# Minibinder mutations at the interface with a Clp protease subunit

The target is the ATP-dependent Clp protease proteolytic subunit from the Patescibacteria group.

Target sequence: MEEQWYTITGGIDINTAHNLITYVNGQIYGSNIKKLKIILSSNGGDVDSAIRIYSYLKALSIEIETIAISQIDSAANIIYTAGSKRIAIKGCRFFLHEGTFTNGSQTATLHVHEEALAIFKELMKKHVGILSKEIGKKEEEIGKLLQESTILTAEKAKELGLVHEILEKLPLTKQTS

Starting binder sequence: SMTMSLQELIKYLANLVLKGKKVNKKYFKKVIESFMEAFGVSKEYLRKFLSDEEFEVVKKILQ

The predicted pose of the binder on its target:
Amino acid sequence: MEEQWYTITGGIDINTAHNLITYVNGQIYGSNIKKLKIILSSNGGDVDSAIRIYSYLKALSIEIETIAISQIDSAANIIYTAGSKRIAIKGCRFFLHEGTFTNGSQTATLHVHEEALAIFKELMKKHVGILSKEIGKKEEEIGKLLQESTILTAEKAKELGLVHEILEKLPLTKQTS
Amino acid sequence: SMTMSLQELIKYLANLVLKGKKVNKKYFKKVIESFMEAFGVSKEYLRKFLSDEEFEVVKKILQ
Repeated sequence: MEEQWYTITGGIDINTAHNLITYVNGQIYGSNIKKLKIILSSNGGDVDSAIRIYSYLKALSIEIETIAISQIDSAANIIYTAGSKRIAIKGCRFFLHEGTFTNGSQTATLHVHEEALAIFKELMKKHVGILSKEIGKKEEEIGKLLQESTILTAEKAKELGLVHEILEKLPLTKQTS
Repeated sequence: SMTMSLQELIKYLANLVLKGKKVNKKYFKKVIESFMEAFGVSKEYLRKFLSDEEFEVVKKILQ
């Protein structure tokens, strides 16, 4: 088997990451795949889980292609940038925006609030850093895009360097075995 | 507990100060600094989402 594909739709959480990793591990052990195409359409979700997926895909020694359909929101952009080739189906929207965190309860100690803040800061630094590296733009520029809740058409995302190619149709090859 | 962005938290804390509510200034300073560090922006960038009154609070916290 030369290439395989996998689809991620909806919210990103720990199960999203687990399911992808389990599938890919099965394919690597069960066949000699050279390329993985990930079709992505997502309203975002957990930044930690998105980074886990990104890091896992980047650690693989196979070619990763990500294909965006309809929407790539928030944390989903992190996963999308794991593709060494990044395709968008015409009409896809990209939404870059700052994540959120939970600001401890009223009865929590100052130490608990400071721990939550420190963890969230590191997550946002990773978010900015990944996008900066993969898109090829300065961290300040990426940070501003996230802070301004930037909505991009596929064409604008290509101008930015987030999208490499815009297609009308899914570039999937019928598998023969 | 509340779930919000760092931008929203800064605005929230600034408004508590403007209402005369107690705010832990050391913590608020850490929030502002974390925002600037994480997103690579300067203090002046905060003007894009803060009122003049809110920004004056932030300036005092950072000094």

All structures and outcomes here are computed predictions, and none has been tested experimentally.

## Step 1: N24V

The N24V variant is predicted to bind far more weakly than the parent, the best design so far, and is discarded. Binder Asn24 lies in a loop against target Leu110, and with valine no reliable complex is obtained. A hydrophobic residue might seem to suit leucine, but valine's branching may distort the loop.

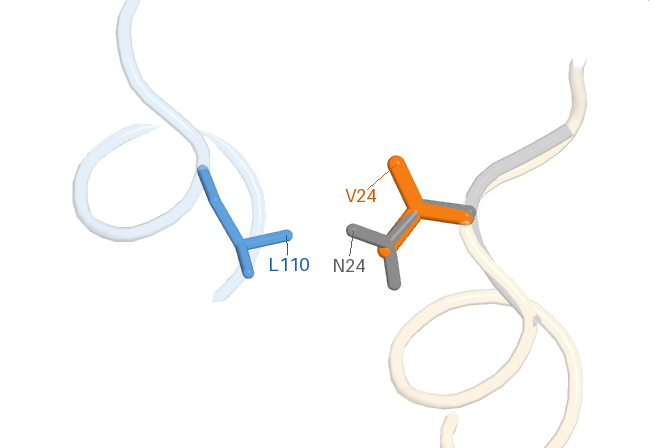
N24V beside target Leu110, with the old side chain gray, the new one orange and target residues blue. Dashes in these pictures mark polar contacts in a single prediction; the text counts only contacts that most of the models share.

## Step 2: E37S+Y45K

With E37S+Y45K, engagement will likely be severely impaired, so the parent stays. Binder Glu37, in helix 2, forms salt bridges with target Lys121 and Lys125, while Tyr45, in helix 3, rests on target Lys144 and Gln147 and hydrogen-bonds to Glu148. The variant cannot be placed reliably. Losing the acid or bringing lysine near Lys144 could each be responsible.

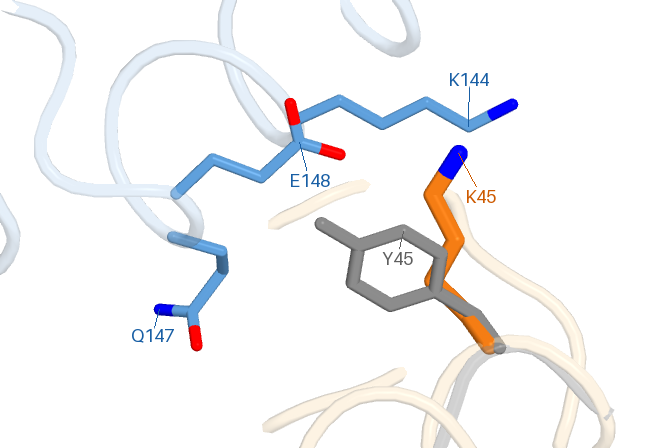
Y45K, overlaid on the parent's pose, with target Lys144, Gln147 and Glu148.

## Step 3: T3Y+L6P

For T3Y+L6P, the model expects binding to fall sharply, and the pair is dropped. Binder Thr3, in the strand, hydrogen-bonds to target Thr102. Leu6, in helix 1, contacts target Phe101 and Phe120 and bonds through its backbone to Glu98. No dependable pose emerges. Proline lacks an amide hydrogen and could disrupt that bond, although Tyr3 may also contribute.

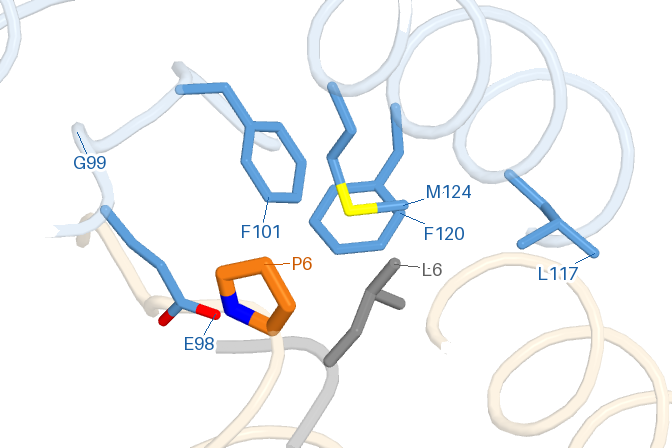
L6P among target Glu98, Gly99, Phe101, Leu117, Phe120 and Met124.

## Step 4: S34T+Y45F

Under S34T+Y45F, predicted affinity goes down, and the parent is retained. In binder helix 2, Thr34 meets target Leu117 and Lys121 as serine did. Phe45 still touches target Glu148 but cannot hydrogen-bond to it, and it leaves Lys144. The binder's Gln7 backbone bond to Glu98 and Glu37 packing against Lys125 also disappear, suggesting a small shift that either mutation could cause.

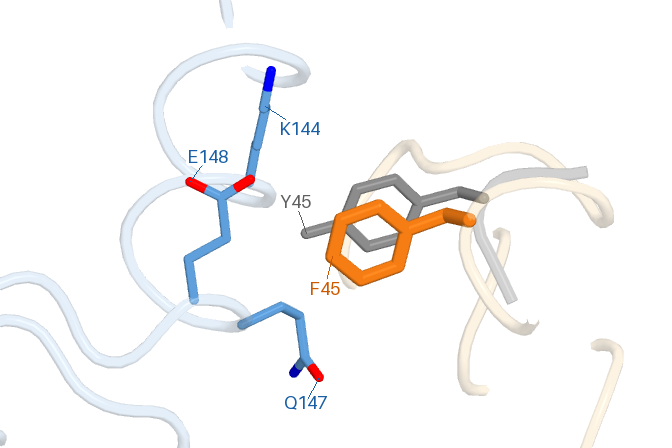
Y45F with target Lys144, Gln147 and Glu148.

## Step 5: Q7N+F39L

Variant Q7N+F39L has lower predicted affinity than the parent and is set aside. In binder helix 1, Asn7 gives up glutamine's hydrogen bonds to target Glu98 and Gln147, and neighboring Leu6 loses its backbone bond. In helix 2, Leu39 keeps target Met124, Gly143 and Gln147 but misses Glu98, Val128 and Leu146. Both replacements appear too small for their sites.

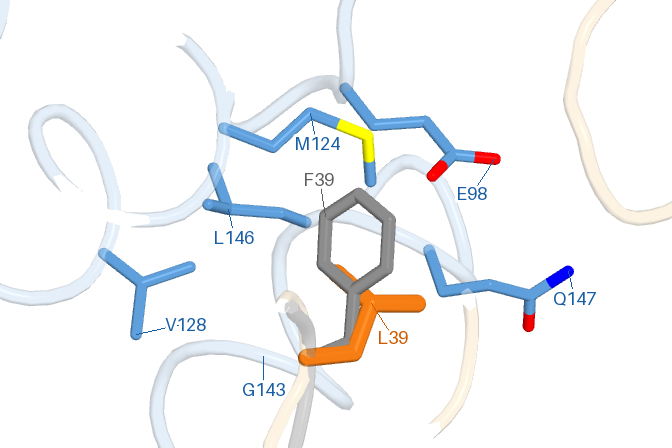
F39L in the pocket of target Glu98, Met124, Val128, Gly143, Leu146 and Gln147.

## Step 6: M4I+L9W

The modelled interaction of M4I+L9W loses strength against the parent, which is kept. Binder Ile4 preserves the strand's backbone pairing with target Phe101 and adds packing against it, while Trp9 in helix 1 touches that ring as leucine did. These contacts do not explain the decline, though crowding around Phe101 is possible.

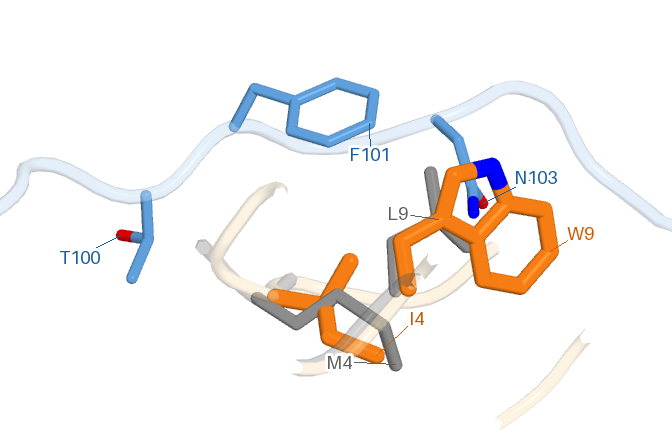
M4I+L9W near target Thr100, Phe101 and Asn103.

## Step 7: Q7K

If the binder takes on Q7K, its engagement will likely be enhanced, and this variant becomes the parent. Lys7 lies along target Glu98, forms a salt bridge with it and keeps glutamine's hydrogen bond to the Gln147 backbone. The charge pairing apparently outweighs the lost bond to the Gln147 side chain and the lost backbone bonds from binder positions 6 and 7 to Glu98.

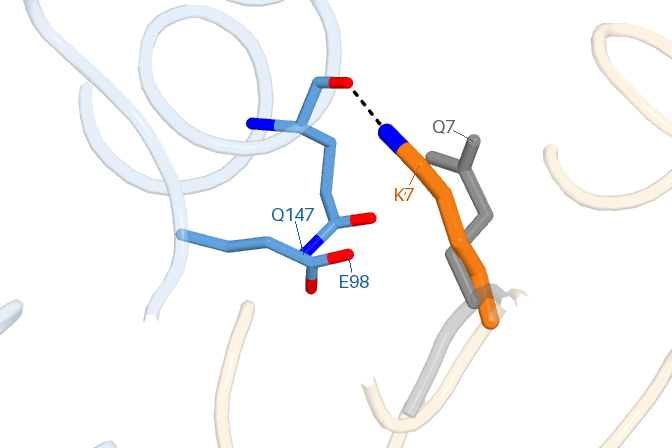
Q7K with target Glu98 and Gln147.

## Step 8: F39W

For F39W, the model expects binding to fall steeply, so phenylalanine stays. Binder Phe39 occupies a pocket whose lining includes target Met124, Val128, Gly143 and Leu146. With tryptophan, the model finds no convincing arrangement, which suggests that the fused rings are too bulky for this space.

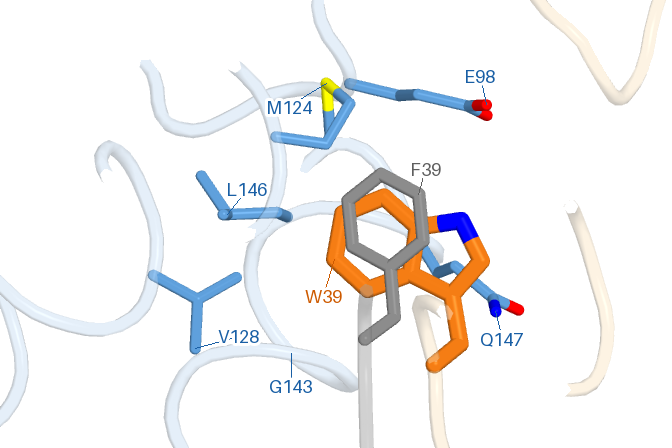
F39W with target Glu98, Met124, Val128, Gly143, Leu146 and Gln147.

## Step 9: L6M+G40A

Under L6M+G40A, predicted affinity goes up, and both mutations are carried forward. Binder Met6 keeps leucine's contact with target Phe120 and exchanges Phe101 for Lys121. In the loop after helix 2, Gly40 only grazed target Glu140, whereas Ala40 rests against Glu139 and Glu140. The flexible methionine, the added methyl group or both may improve the fit.

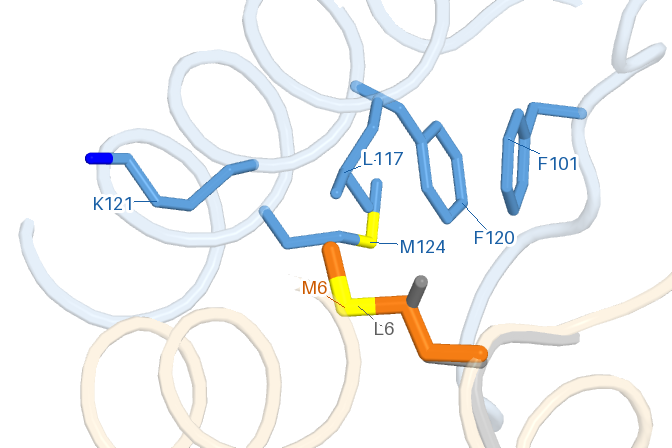
L6M with target Phe101, Leu117, Phe120, Lys121 and Met124.

## Step 10: T3N

Variant T3N is similar to the parent in predicted affinity and is not adopted. Binder Asn3 trades threonine's hydrogen bond to target Thr102 for bonds to Thr100 and the Phe101 backbone. One small polar side chain seems able to replace another along this strand.

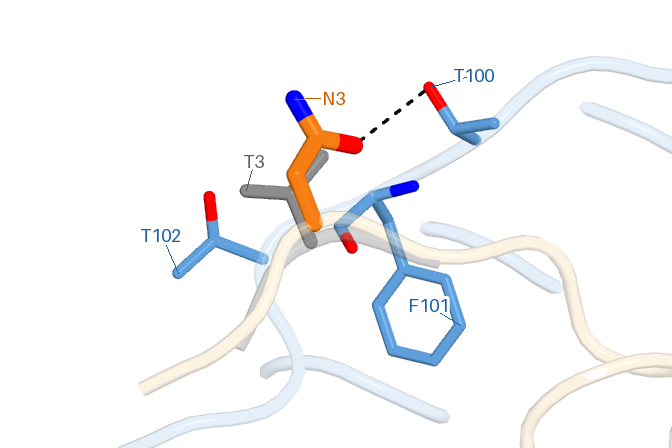
T3N beside target Thr100, Phe101 and Thr102.

## Step 11: M2Q+T3N

The M2Q+T3N interaction is predicted to keep the strength of the parent, which remains in place. Binder Gln2 preserves backbone pairing with target Asn103, though a further backbone bond to that residue is lost. Asn3 now bonds to target Thr102, as threonine does. Main-chain pairing probably makes this stretch tolerant of side-chain changes.

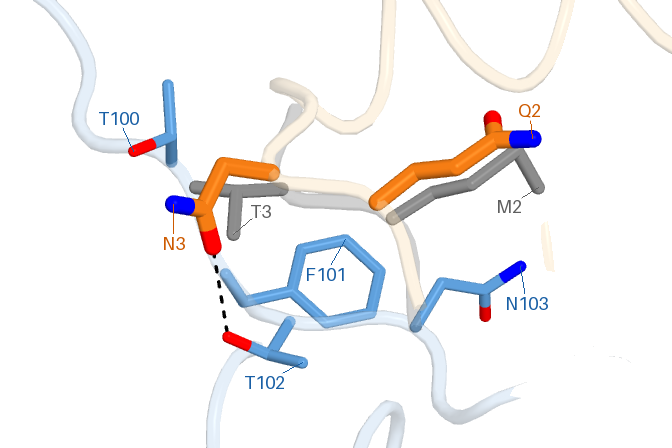
M2Q+T3N along target Thr100, Phe101, Thr102 and Asn103.

## Step 12: M4A+A40S

With M4A+A40S, engagement will likely be impaired, and neither mutation is kept. Binder Ala4 still pairs with the target Phe101 backbone, and Ser40 still meets target Glu139 and Glu140. The unchanged contacts leave the loss unexplained, although removing most of methionine's side chain could loosen the binder's own packing.

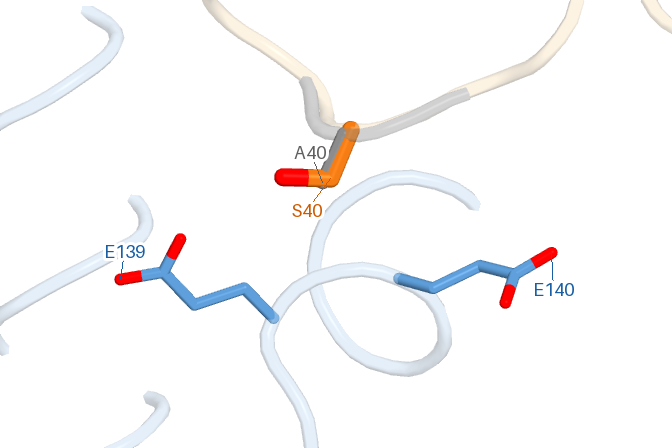
A40S against target Glu139 and Glu140.

## Step 13: K26R+F39Y

For K26R+F39Y, the model expects binding to rise, making this the new parent. In binder helix 2, Arg26 forms a salt bridge with target Glu114, where lysine had no stable contact. Tyr39 keeps phenylalanine's packing and adds a hydrogen bond to the target Gly99 backbone, presumably through its hydroxyl. Binder Met6 moves from target Lys121 to Leu117 and Met124, and binder Ala38 gains Lys125. Either mutation could account for the improvement.

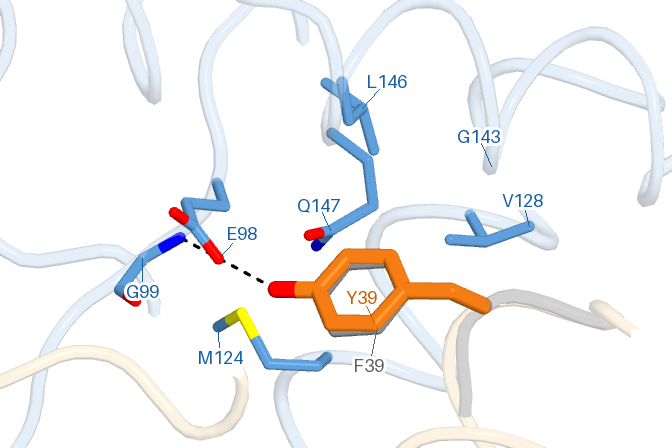
F39Y with target Glu98, Gly99, Met124, Val128, Gly143, Leu146 and Gln147.

## Step 14: N24S

Under N24S, predicted affinity holds steady, and the parent is unchanged. Binder Ser24 only brushes target Leu110, so asparagine's closer contact seems dispensable. Given the result with valine, this loop position may depend more on a small polar residue than on packing.

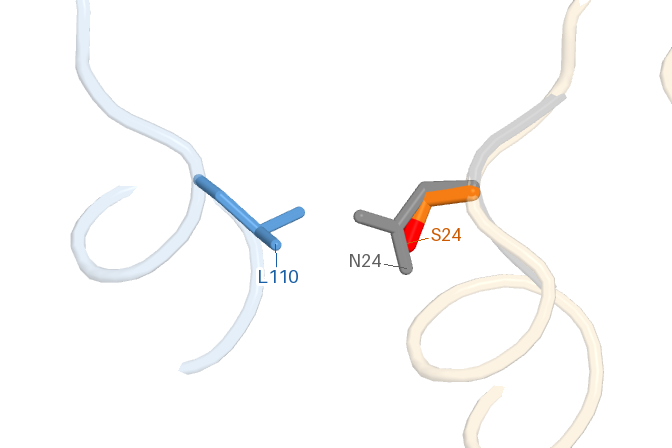
N24S beside target Leu110.

## Step 15: S34A+K60E

Variant S34A+K60E has about the parent's predicted affinity and is not carried forward. Binder Ala34 keeps the contacts with target Leu117 and Lys121, so serine's hydroxyl appears unnecessary. Position 60, in binder helix 4, has no lasting target contact with either charge.

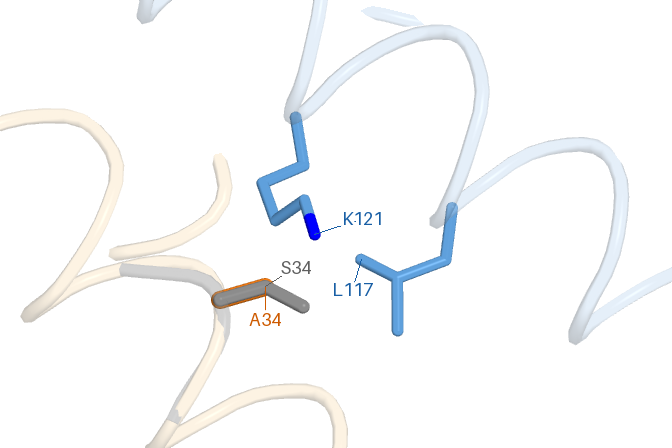
S34A with target Leu117 and Lys121.

## Step 16: N24S+Y45F

The computed interaction of N24S+Y45F roughly matches that of the parent, which stays. Binder Ser24 contacts target Leu110, and Phe45 rests on target Lys144 and Gln147 without bonding to Glu148. Binder Met2 gains a backbone bond to Asn103, while Ala38 loses Lys125. Tyrosine's hydroxyl thus seems optional here, which points toward Thr34 in step 4, although that parent differed.

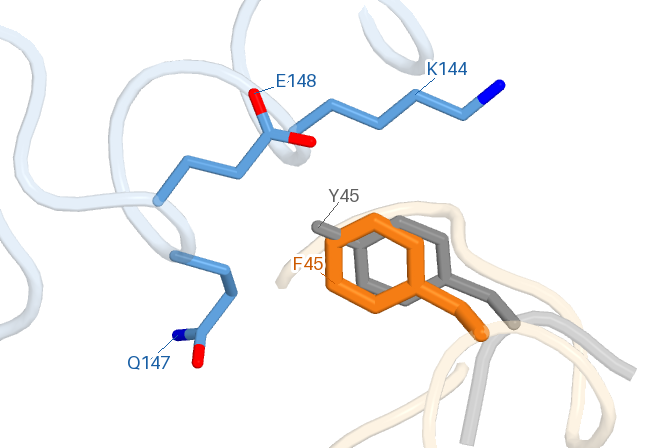
Y45F next to target Lys144, Gln147 and Glu148.

## Step 17: S1M+V31I

If the binder takes on S1M+V31I, its engagement will likely be greatly impaired, so both are dropped. The terminal Ser1 skims target Thr102 through Ser105, whereas Met1 settles on Thr102. In helix 2, Ile31 contacts target Leu117 as valine did. Binder Met6, however, loses Leu117 and Met124, and Asn24 loses Leu110. The larger isoleucine may push the helices apart, but its effect is not isolated.

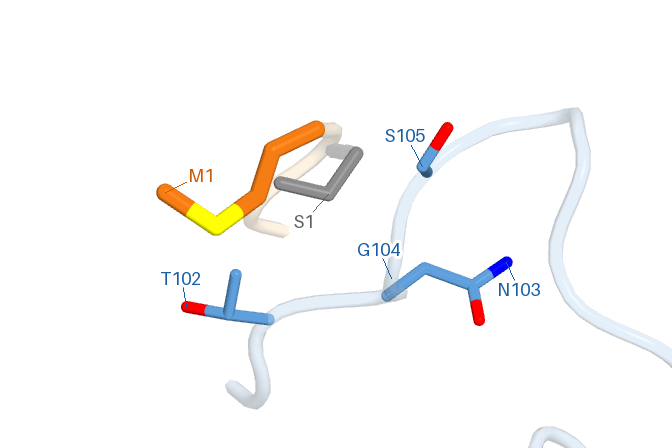
S1M near target Thr102, Asn103, Gly104 and Ser105.

## Step 18: S5G

For S5G, the model expects binding to fall, and serine is retained. Binder Ser5, between the strand and helix 1, touches and hydrogen-bonds to target Glu98, while glycine makes only glancing contacts. Binder Glu8 now approaches the like-charged Glu98, and Ala38 loses target Lys125, although Ser1 gains Gly104. The missing hydroxyl and added flexibility plausibly loosen this junction.

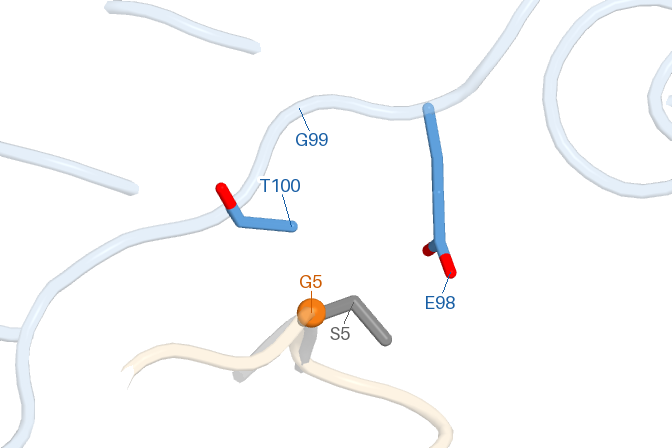
S5G with target Glu98, Gly99 and Thr100.

## Step 19: R26M+E37R

Under R26M+E37R, predicted affinity drops sharply, and the parent stands. No reliable complex forms. Binder Met26 cannot sustain the salt bridge to target Glu114, and Arg37 puts a positive charge where glutamate paired with target Lys121 and Lys125. Repulsion there probably outweighs any relief from glutamate's proximity to target Glu122. As in step 2, a second mutation prevents assigning the loss to position 37 alone.

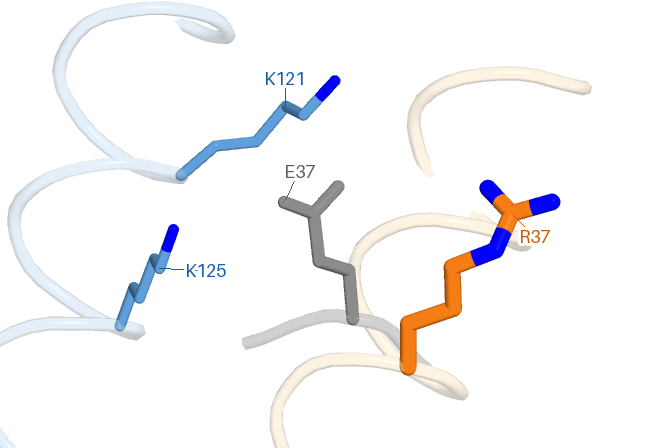
E37R with target Lys121 and Lys125.

## Final design and target preferences

The best design is the step 13 variant, which carries L6M+Q7K+K26R+F39Y+G40A. It has a confidently modelled interface and is predicted to bind far better than the starting design.

Final binder sequence: SMTMSMKELIKYLANLVLKGKKVNKRYFKKVIESFMEAYAVSKEYLRKFLSDEEFEVVKKILQ

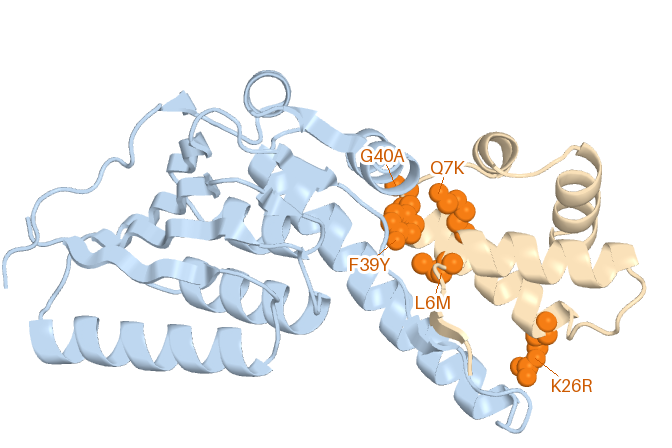
The final complex, with the target pale blue, the binder pale orange and side chains that differ from the start as orange spheres.

The predictions favor a binder strand at positions 2 to 4 that pairs with target Phe101 through Asn103, with a small polar residue at 3. Target Glu98 is best met by serine at binder position 5 and lysine at 7. Binder Met6, Tyr27 and Val31 cover the hydrophobic face around target Leu117, with serine or alanine at 34, and Leu9 rests on target Phe101. The pocket at target Met124, Val128 and Leu146 suits a single aromatic ring at binder position 39, with tyrosine also reaching Gly99 and alanine following at 40.

Around these sites, the models favor complementary charges: binder Arg26 and Lys30 toward target Glu114, Glu37 toward Lys121 and Lys125, and Lys48 toward Glu148. Binder position 24 accepts asparagine or serine, and position 45 tyrosine or phenylalanine.

The clearest changes to avoid, each predicted to weaken binding on its own, are valine at 24, tryptophan at 39 and glycine at 5. Paired mutations also argue, less conclusively, against proline at 6, shorter side chains at 7 and 39, added bulk at 9, 31 or 34, lysine at 45 and loss of the acid at 37.